Student: Which surface of the target does this nanobody cover? The target is the energy transducer TonB from Burkholderiales.

Target sequence: MTEGQVQYVRQPTPAFPSISRRLGESGKVVVGIYFSADGFAKRVVLQQSSGFDRLDKAALDAAITAQVTPIRRPGANAETMYLLAAPFNFVLN

Starting nanobody: QVQLQESGGGLVQAGGSLRLSCAASGNKLDIYALGWYRQAPGKEREFVAAISWSGRTNYADSVKGRFTISRDNAKNTVYLQMNSLKPEDTAVYYCASFYTEYWGQGTQVTVSS

This is the structural model for those sequences.
């Protein structure tokens, strides 16, 4: 659980795929982003699908660029990872 | 499954350049972010750079401005251009998959002063 002082240095923002927009695809994707203590993404996993592959892929694609402030916790080591559930809402206008 | 094969390591003088390659094979490569970690003797493996399928990048602060990651999706290959190399960059460099945790066998980079 990442709480307290964790802030995005680089917040991931997915591009809404143009094909999805034309097809009327929308929904929520939740990506689990595992951060190392230095604040870089080490692993990304799909936690909740929108039901549309294009939207899921767009969220996963953006999530790898995520960066947070370094996490300073007693007892942490280089193998310690911090999971953040990152929701991405793809909304049609 | 994804399989990763690194190449391009070697010995170089400080200030020099090297280009690493990582050939990826397997299913669903179009959703895989790929990148590089490195491990120096006696140190923990550390993040170097990552690139998403669409070409979005992320870099460790220690390499920003000196290293450039790129990918050729037609060849399923990721490259790490390493410029202005320092002795501190000496390490085994591992190609990695970020969607699933696969690493290659590693390629040695040695930067002499």
């Amino acid at each position: 659980m990442t709480e307290g002082q964790v802030q995005y240095v680089r917040q991931p923002t997915p591009a809404f795929p143009s094909i999805s927009r034309r097809l009327g695809e929308s929904g929520k994707v939740v990506v689990g982003i595992y951060f190392s203590a230095d604040g870089f993404a080490k692993r990304v996993v799909l936690q909740q699908s929108s039901g549309f592959d294009r939207l899921d892929k767009a969220a996963l694609d953006a999530a790898i660029t995520a960066q947070v402030t370094p996490i300073r916790r007693p007892g942490a080591n280089a193998e310690t990872m911090y999971l953040l559930a990152a929701p991405f809402n793809f909304v049609l206008n | 499954q994804v399989q990763l094969q690194e190449s391009g390591g070697g010995l170089v003088q400080a200030g020099g350049s090297l280009r690493l390659s990582c050939a990826a094979s397997g299913n669903k490569l179009d959703i895989y972010a790929l990148g590089w970690y490195r491990q120096a003797p006696g140190k923990e493996r550390e993040f170097v750079a990552a690139i998403s399928w669409s070409g979005r990048t992320n870099y460790a602060d220690s390499v920003k401005g000196r290293f450039t990651i790129s990918r050729d999706n037609a060849k399923n290959t990721v490259y790490l251009q390493m410029n202005s190399l320092k002795p501190e960059d000496t390490a085994v460099y591992y190609c990695a998959s970020f969607y699933t945790e696969y690493w290659g066998q590693g390629t040695q980079v040695t930067v002499s002063s």

Tutor: It covers a strand from Lys42 to Leu46, a helix from Lys57 to Thr65, and nearby loops. Both chains are numbered sequentially, without antibody numbering. The structures are models, so every effect on binding is a prediction.

Student: What does N58E do in CDR2?

Tutor: It is strongly disfavored by the calculation. The binder's Asn58 rests against the target's Phe40 and Thr65 and hydrogen-bonds to the backbone of Thr65 and Ala66. Glutamate gives no reliable pose, perhaps because it cannot donate hydrogen bonds.

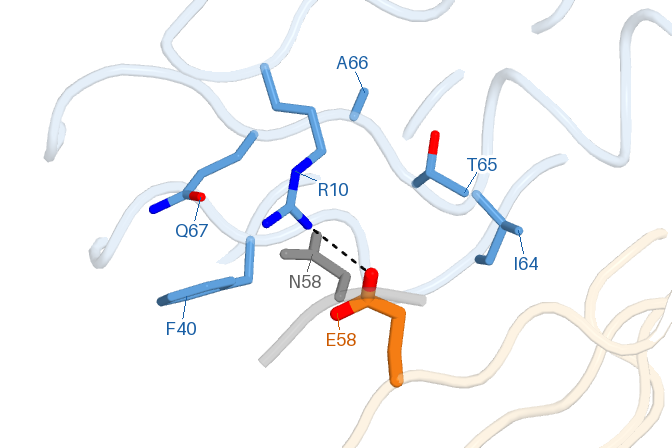
N58E near the target's Phe40, Thr65 and Ala66, with the old side chain gray, the new one orange and target residues blue. Dashes in these pictures mark polar contacts in a single prediction; the text follows the consensus of the predictions, so the two can differ.

Student: And Y99K, in CDR3?

Tutor: That is predicted to destabilize the complex greatly. Tyr99 covers the target's Val44 and Leu60, a nonpolar patch that probably suits a charge poorly. With lysine, the binder's placement becomes uncertain.

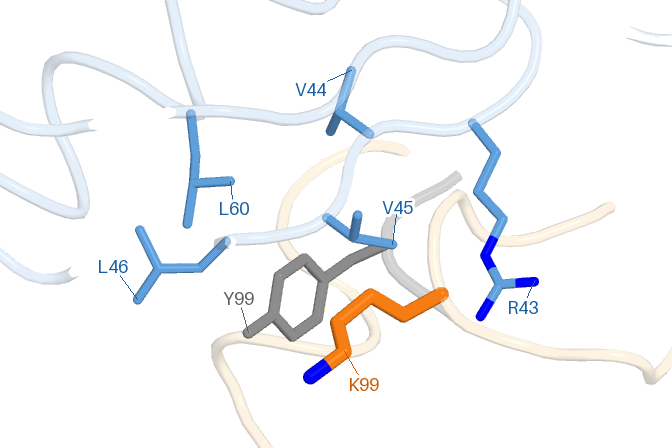
Y99K beside the target's Val44 and Leu60.

Student: What about F98I, next door?

Tutor: The calculation strongly disfavors it. Phe98 touches the target's Lys42 and Ile64 and makes a backbone hydrogen bond with Val44. Isoleucine is also hydrophobic, yet yields no dependable pose, and the contacts don't say why.

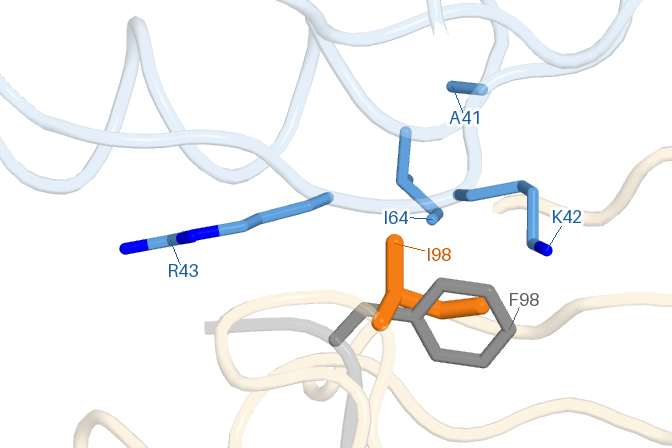
F98I near the target's Lys42 and Ile64.

Student: Suppose we combine Y32D/R56L/F98L?

Tutor: The set is favored and becomes the baseline. Position 32, in CDR1, has no steady contact either way. In CDR2, Leu56 gives up arginine's salt bridge to the target's Asp61 and hydrogen bond to Thr13, and lies against Asp61 and Thr65. Leu98 keeps phenylalanine's contacts. Elsewhere, the binder's Trp53 reaches Lys57, while Tyr99 loses Leu60. No single mutation can take the credit.

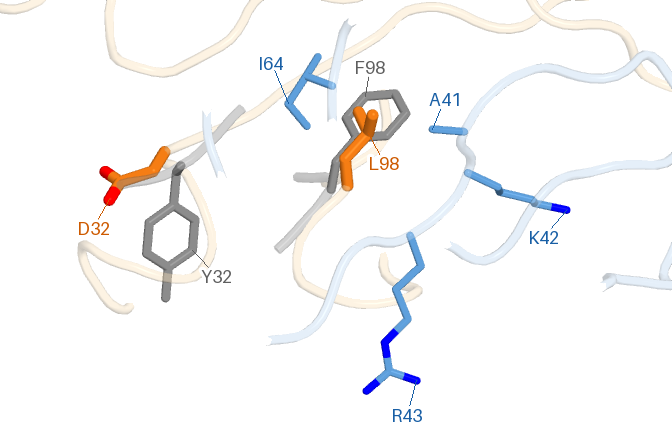
F98L and Y32D, shown with the target's Lys42, Arg43 and Ile64.

Student: From there, how does L56N fare?

Tutor: It is heavily disfavored. Asparagine hydrogen-bonds to the target's Asp61 and still touches Thr65, but the binder's Asn58 loses its backbone partners at Ile64 and Thr65. The new bond may come at the cost of how the loop sits.

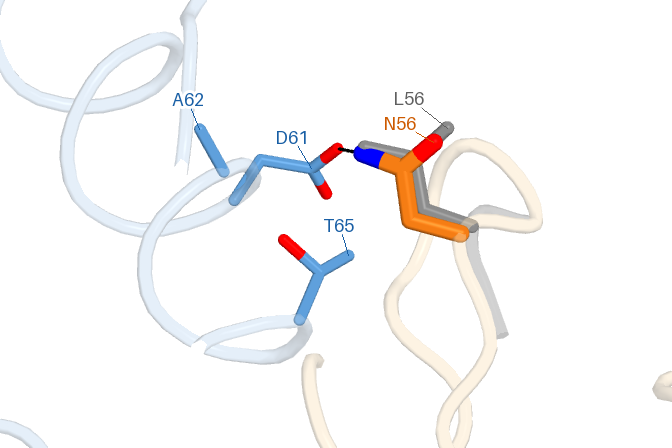
L56N by the target's Asp61, Ala62 and Thr65.

Student: What happens with W53F/S54G/L98S?

Tutor: A large destabilization is predicted, with no trustworthy pose. CDR2's Trp53 and Ser54 both hydrogen-bond to the target's Asp61, and these mutations remove their side-chain donors. Serine also offers Ile64 little of Leu98's nonpolar surface. Any of these losses could matter.

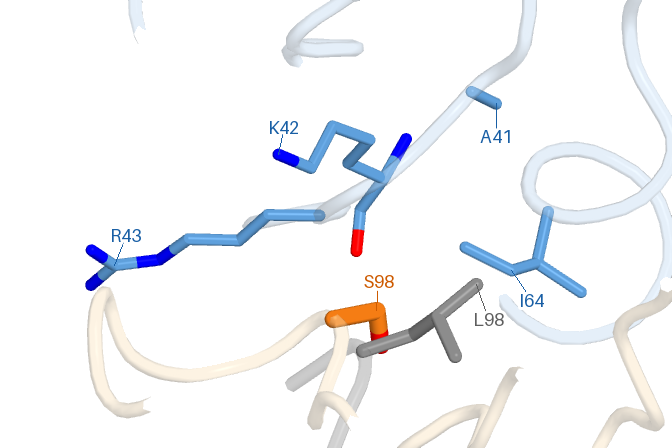
L98S near the target's Lys42 and Ile64.

Student: And S54Y/L98K?

Tutor: The calculation strongly disfavors the pair and cannot place the binder confidently. Tyrosine may be too bulky for serine's spot at Asp61, while lysine would bring positive charge near the target's Lys42 and Arg43.

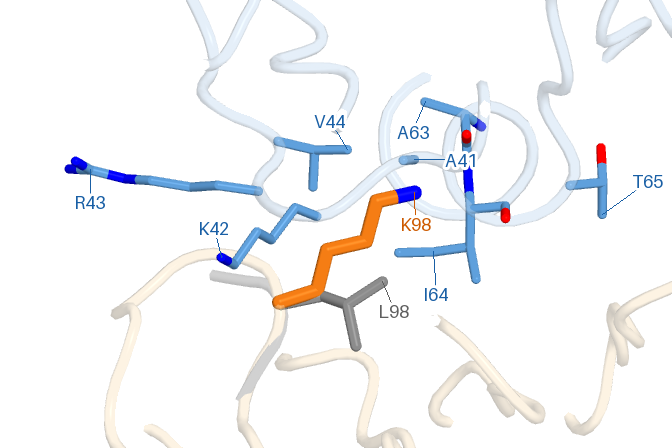
L98K laid onto the baseline's pose, near the target's Lys42, Arg43 and Ile64.

Student: How about S52T/S54V?

Tutor: This candidate is predicted to destabilize the complex severely, and its pose is unresolved. Both CDR2 serines hydrogen-bond to the target's Asp61, and Ser52 also touches Ile64. Valine lacks the hydroxyl, and branching at either position may crowd the site.

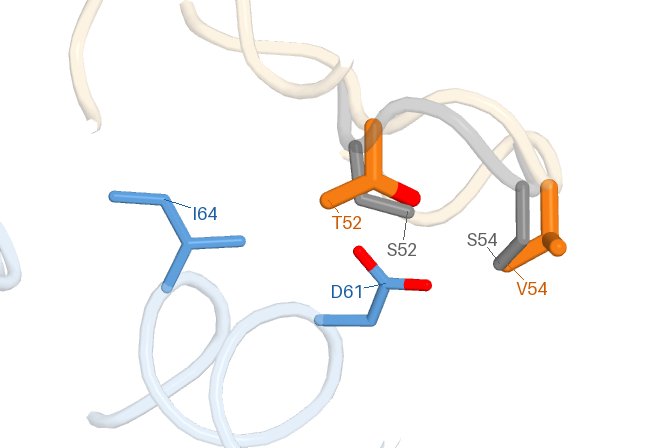
S52T and S54V beside the target's Asp61 and Ile64.

Student: What does I51L/Y99E give?

Tutor: It is sharply disfavored. Position 51 only grazes the target's Ile64 with either residue. Glu99 merely brushes Arg43 and Val44, where tyrosine sat against Val44, and the binder's Asn58 and Glu44 lose hydrogen bonds. As with lysine, a charge at 99 is the likely problem, though it isn't isolated here.

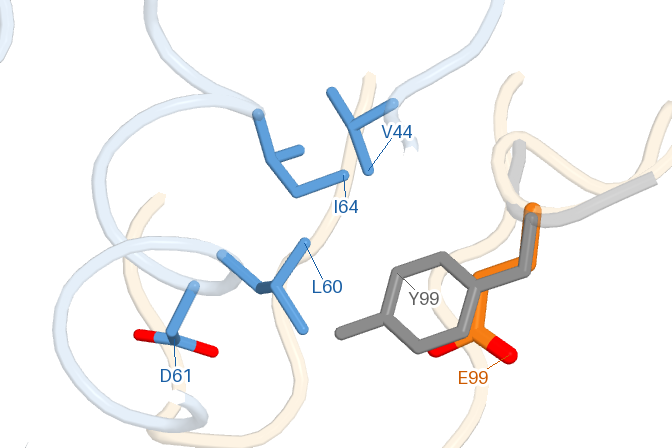
Y99E near the target's Val44 and Leu60.

Student: And W53F/N58R?

Tutor: Strong destabilization is predicted, without a credible pose. Phenylalanine lacks tryptophan's donor for Asp61. Asn58 hydrogen-bonds to the target's Arg10 and the backbone from Ile64 to Ala66, so a long arginine might disrupt that network and repel Arg10.

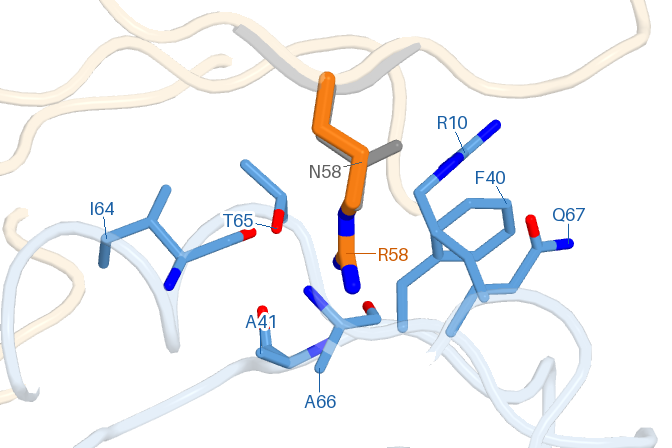
N58R laid onto the baseline's pose, near the target's Arg10, Phe40 and Thr65.

Student: What about I31L/E101Q?

Tutor: The pair is predicted to stabilize the complex and is carried forward. In CDR1, Leu31 reaches the target's Lys57, where isoleucine had no steady contact. In CDR3, Gln101 trades glutamate's salt bridge with Arg43 for packing against it and a hydrogen bond to the Lys42 backbone, which an amide can donate. The binder's Tyr99 regains Leu60, while Trp53 leaves Lys57.

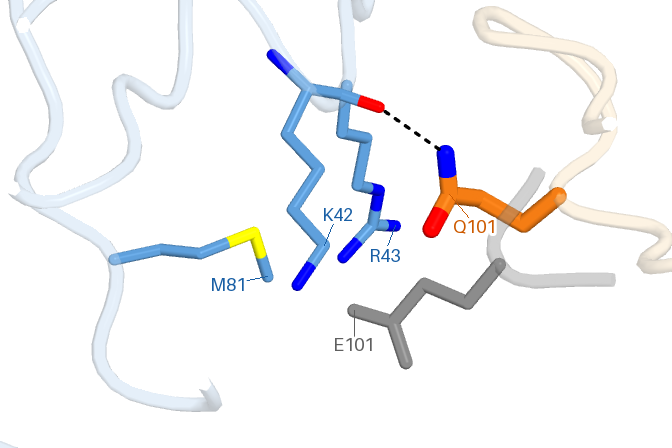
E101Q by the target's Lys42 and Arg43.

Student: What if we revert two positions with L98F/Q101E?

Tutor: That is disfavored by the calculation. The salt bridge to the target's Arg43 returns and Phe98 adds contact with Ala41, but the hydrogen bonds to the Lys42 and Val44 backbone disappear. Bonding along this strand may count for more than the charge pair.

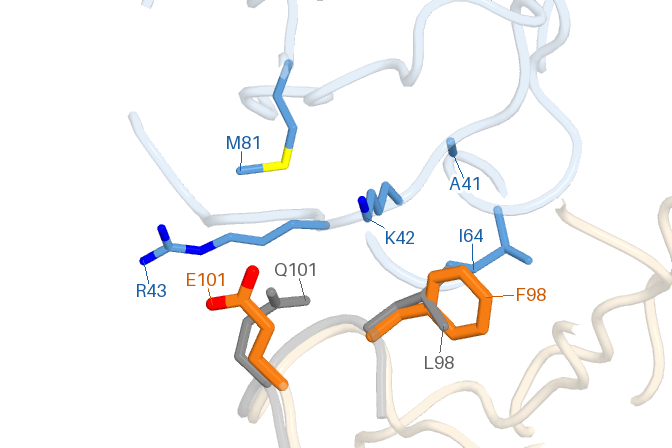
L98F and Q101E near the target's Ala41, Lys42, Arg43 and Ile64.

Student: How does A33G do, in CDR1?

Tutor: The calculation favors it, making it the new baseline. Alanine presses on the target's Ile64, whereas glycine hardly reaches it. The binder's Asn58 shifts from the Ile64 and Thr65 backbone toward Arg10 and Gln67, Leu98 gains Ala41, and Tyr37 loses a hydrogen bond there. Removing the methyl may let the loops settle differently.

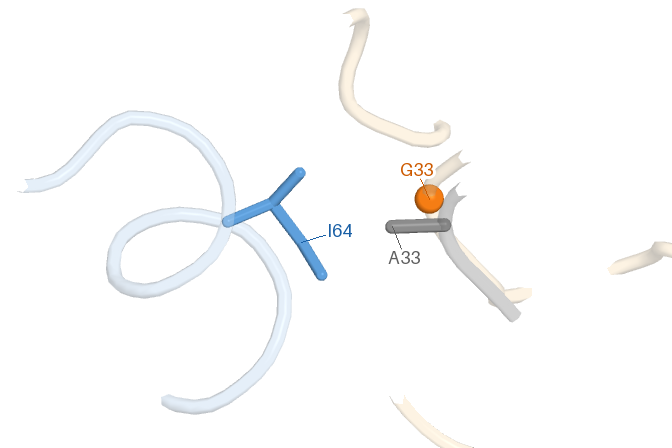
A33G next to the target's Ile64.

Student: And A50V/L98I?

Tutor: Predicted stability is essentially unchanged, so the baseline stays. CDR2's Val50 meets the target's Thr65, which alanine only skimmed. Ile98 keeps the Val44 hydrogen bond and swaps packing on Ala41 for Arg43 and Val44. Isoleucine was strongly disfavored here in the starting design, so its effect seems to depend on the surrounding sequence.

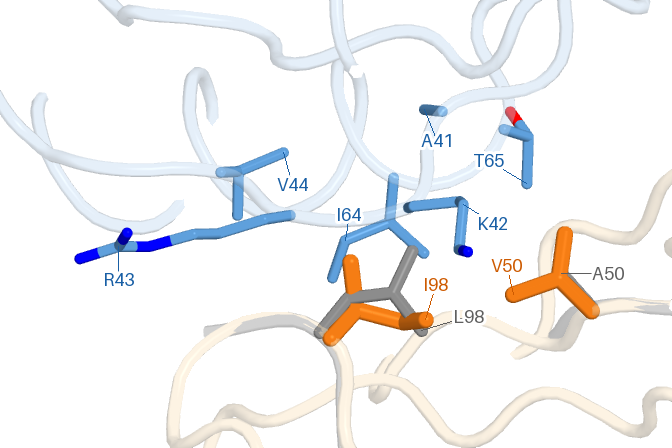
L98I and A50V with the target's Lys42, Val44, Ile64 and Thr65.

Student: What does W53A do?

Tutor: The calculation is roughly indifferent, and we keep tryptophan. In this baseline, position 53 holds the target's Asp61 through its backbone, which alanine does too. The ring appears dispensable here, which cautions against blaming W53F for the earlier losses.

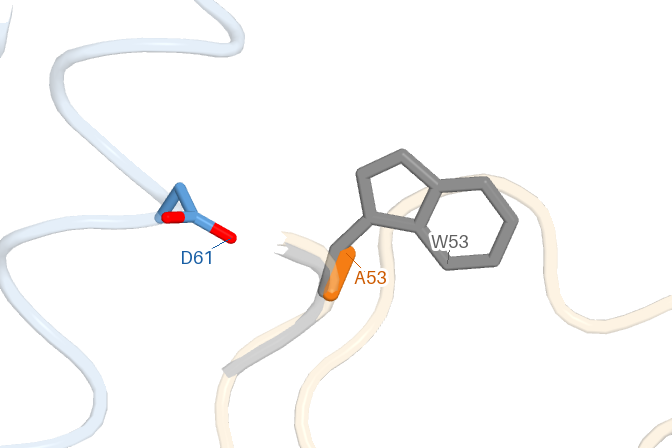
W53A by the target's Asp61.

Student: What about S52R/N58E/Q101Y?

Tutor: It is predicted to destabilize the complex greatly, leaving no convincing pose. Arginine may not fit Ser52's place against the target's Asp61 and Ile64, tyrosine replaces the amide that bonds to Lys42, and N58E was already strongly disfavored alone.

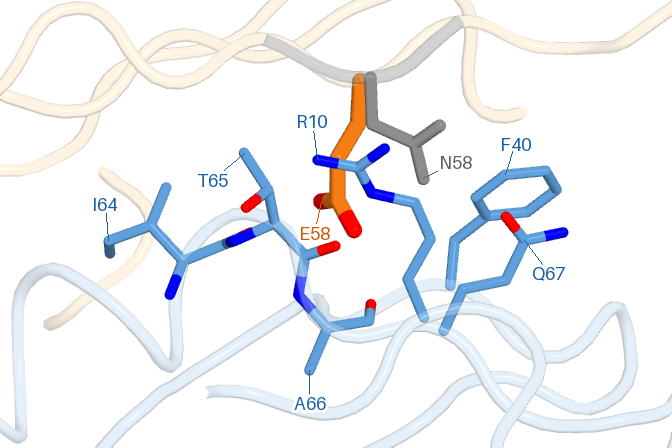
N58E laid onto the baseline's pose, near the target's Arg10, Thr65 and Gln67.

Student: Which design comes out best overall?

Tutor: The one carrying I31L/Y32D/A33G/R56L/F98L/E101Q. The calculation favors it by far over the start, and its modeled interface is confident.

Final sequence: QVQLQESGGGLVQAGGSLRLSCAASGNKLDLDGLGWYRQAPGKEREFVAAISWSGLTNYADSVKGRFTISRDNAKNTVYLQMNSLKPEDTAVYYCASLYTQYWGQGTQVTVSS

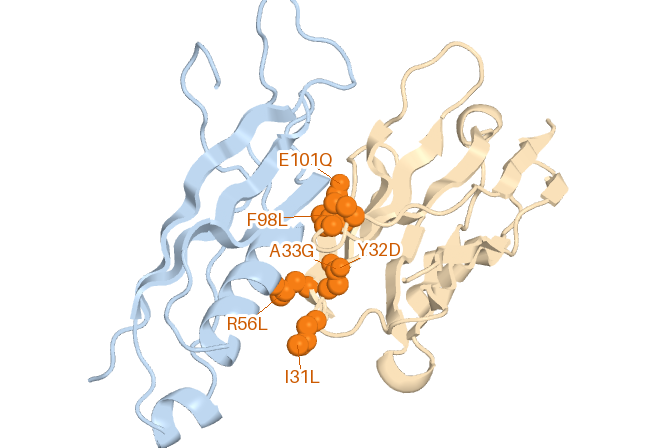
The final complex, with the target pale blue, the binder pale orange and side chains that differ from the start as orange spheres.

Student: So what does this target want from a binder?

Tutor: Against the helix, the predictions favor small hydroxyl side chains at binder positions 52 and 54 for Asp61, backbone bonding from 53, and asparagine at 58 near Thr65. They prefer leucine to asparagine at 56, and glycine to alanine at 33.

Along the strand, they favor a hydrophobic residue such as leucine at 98, with its backbone bonded to Val44, and tyrosine at 99 over Val44 and Leu60. Glutamine at 101 and leucine at 31 are favored together. The framework's Tyr37, Glu44 and Phe47 also touch the target, but were never varied.

The predictions argue against charges at 58 or 99 and, from combined mutations only, against larger residues at 52 and 54 or polar ones at 98. An added hydrogen bond or salt bridge need not improve predicted binding when others are lost with it.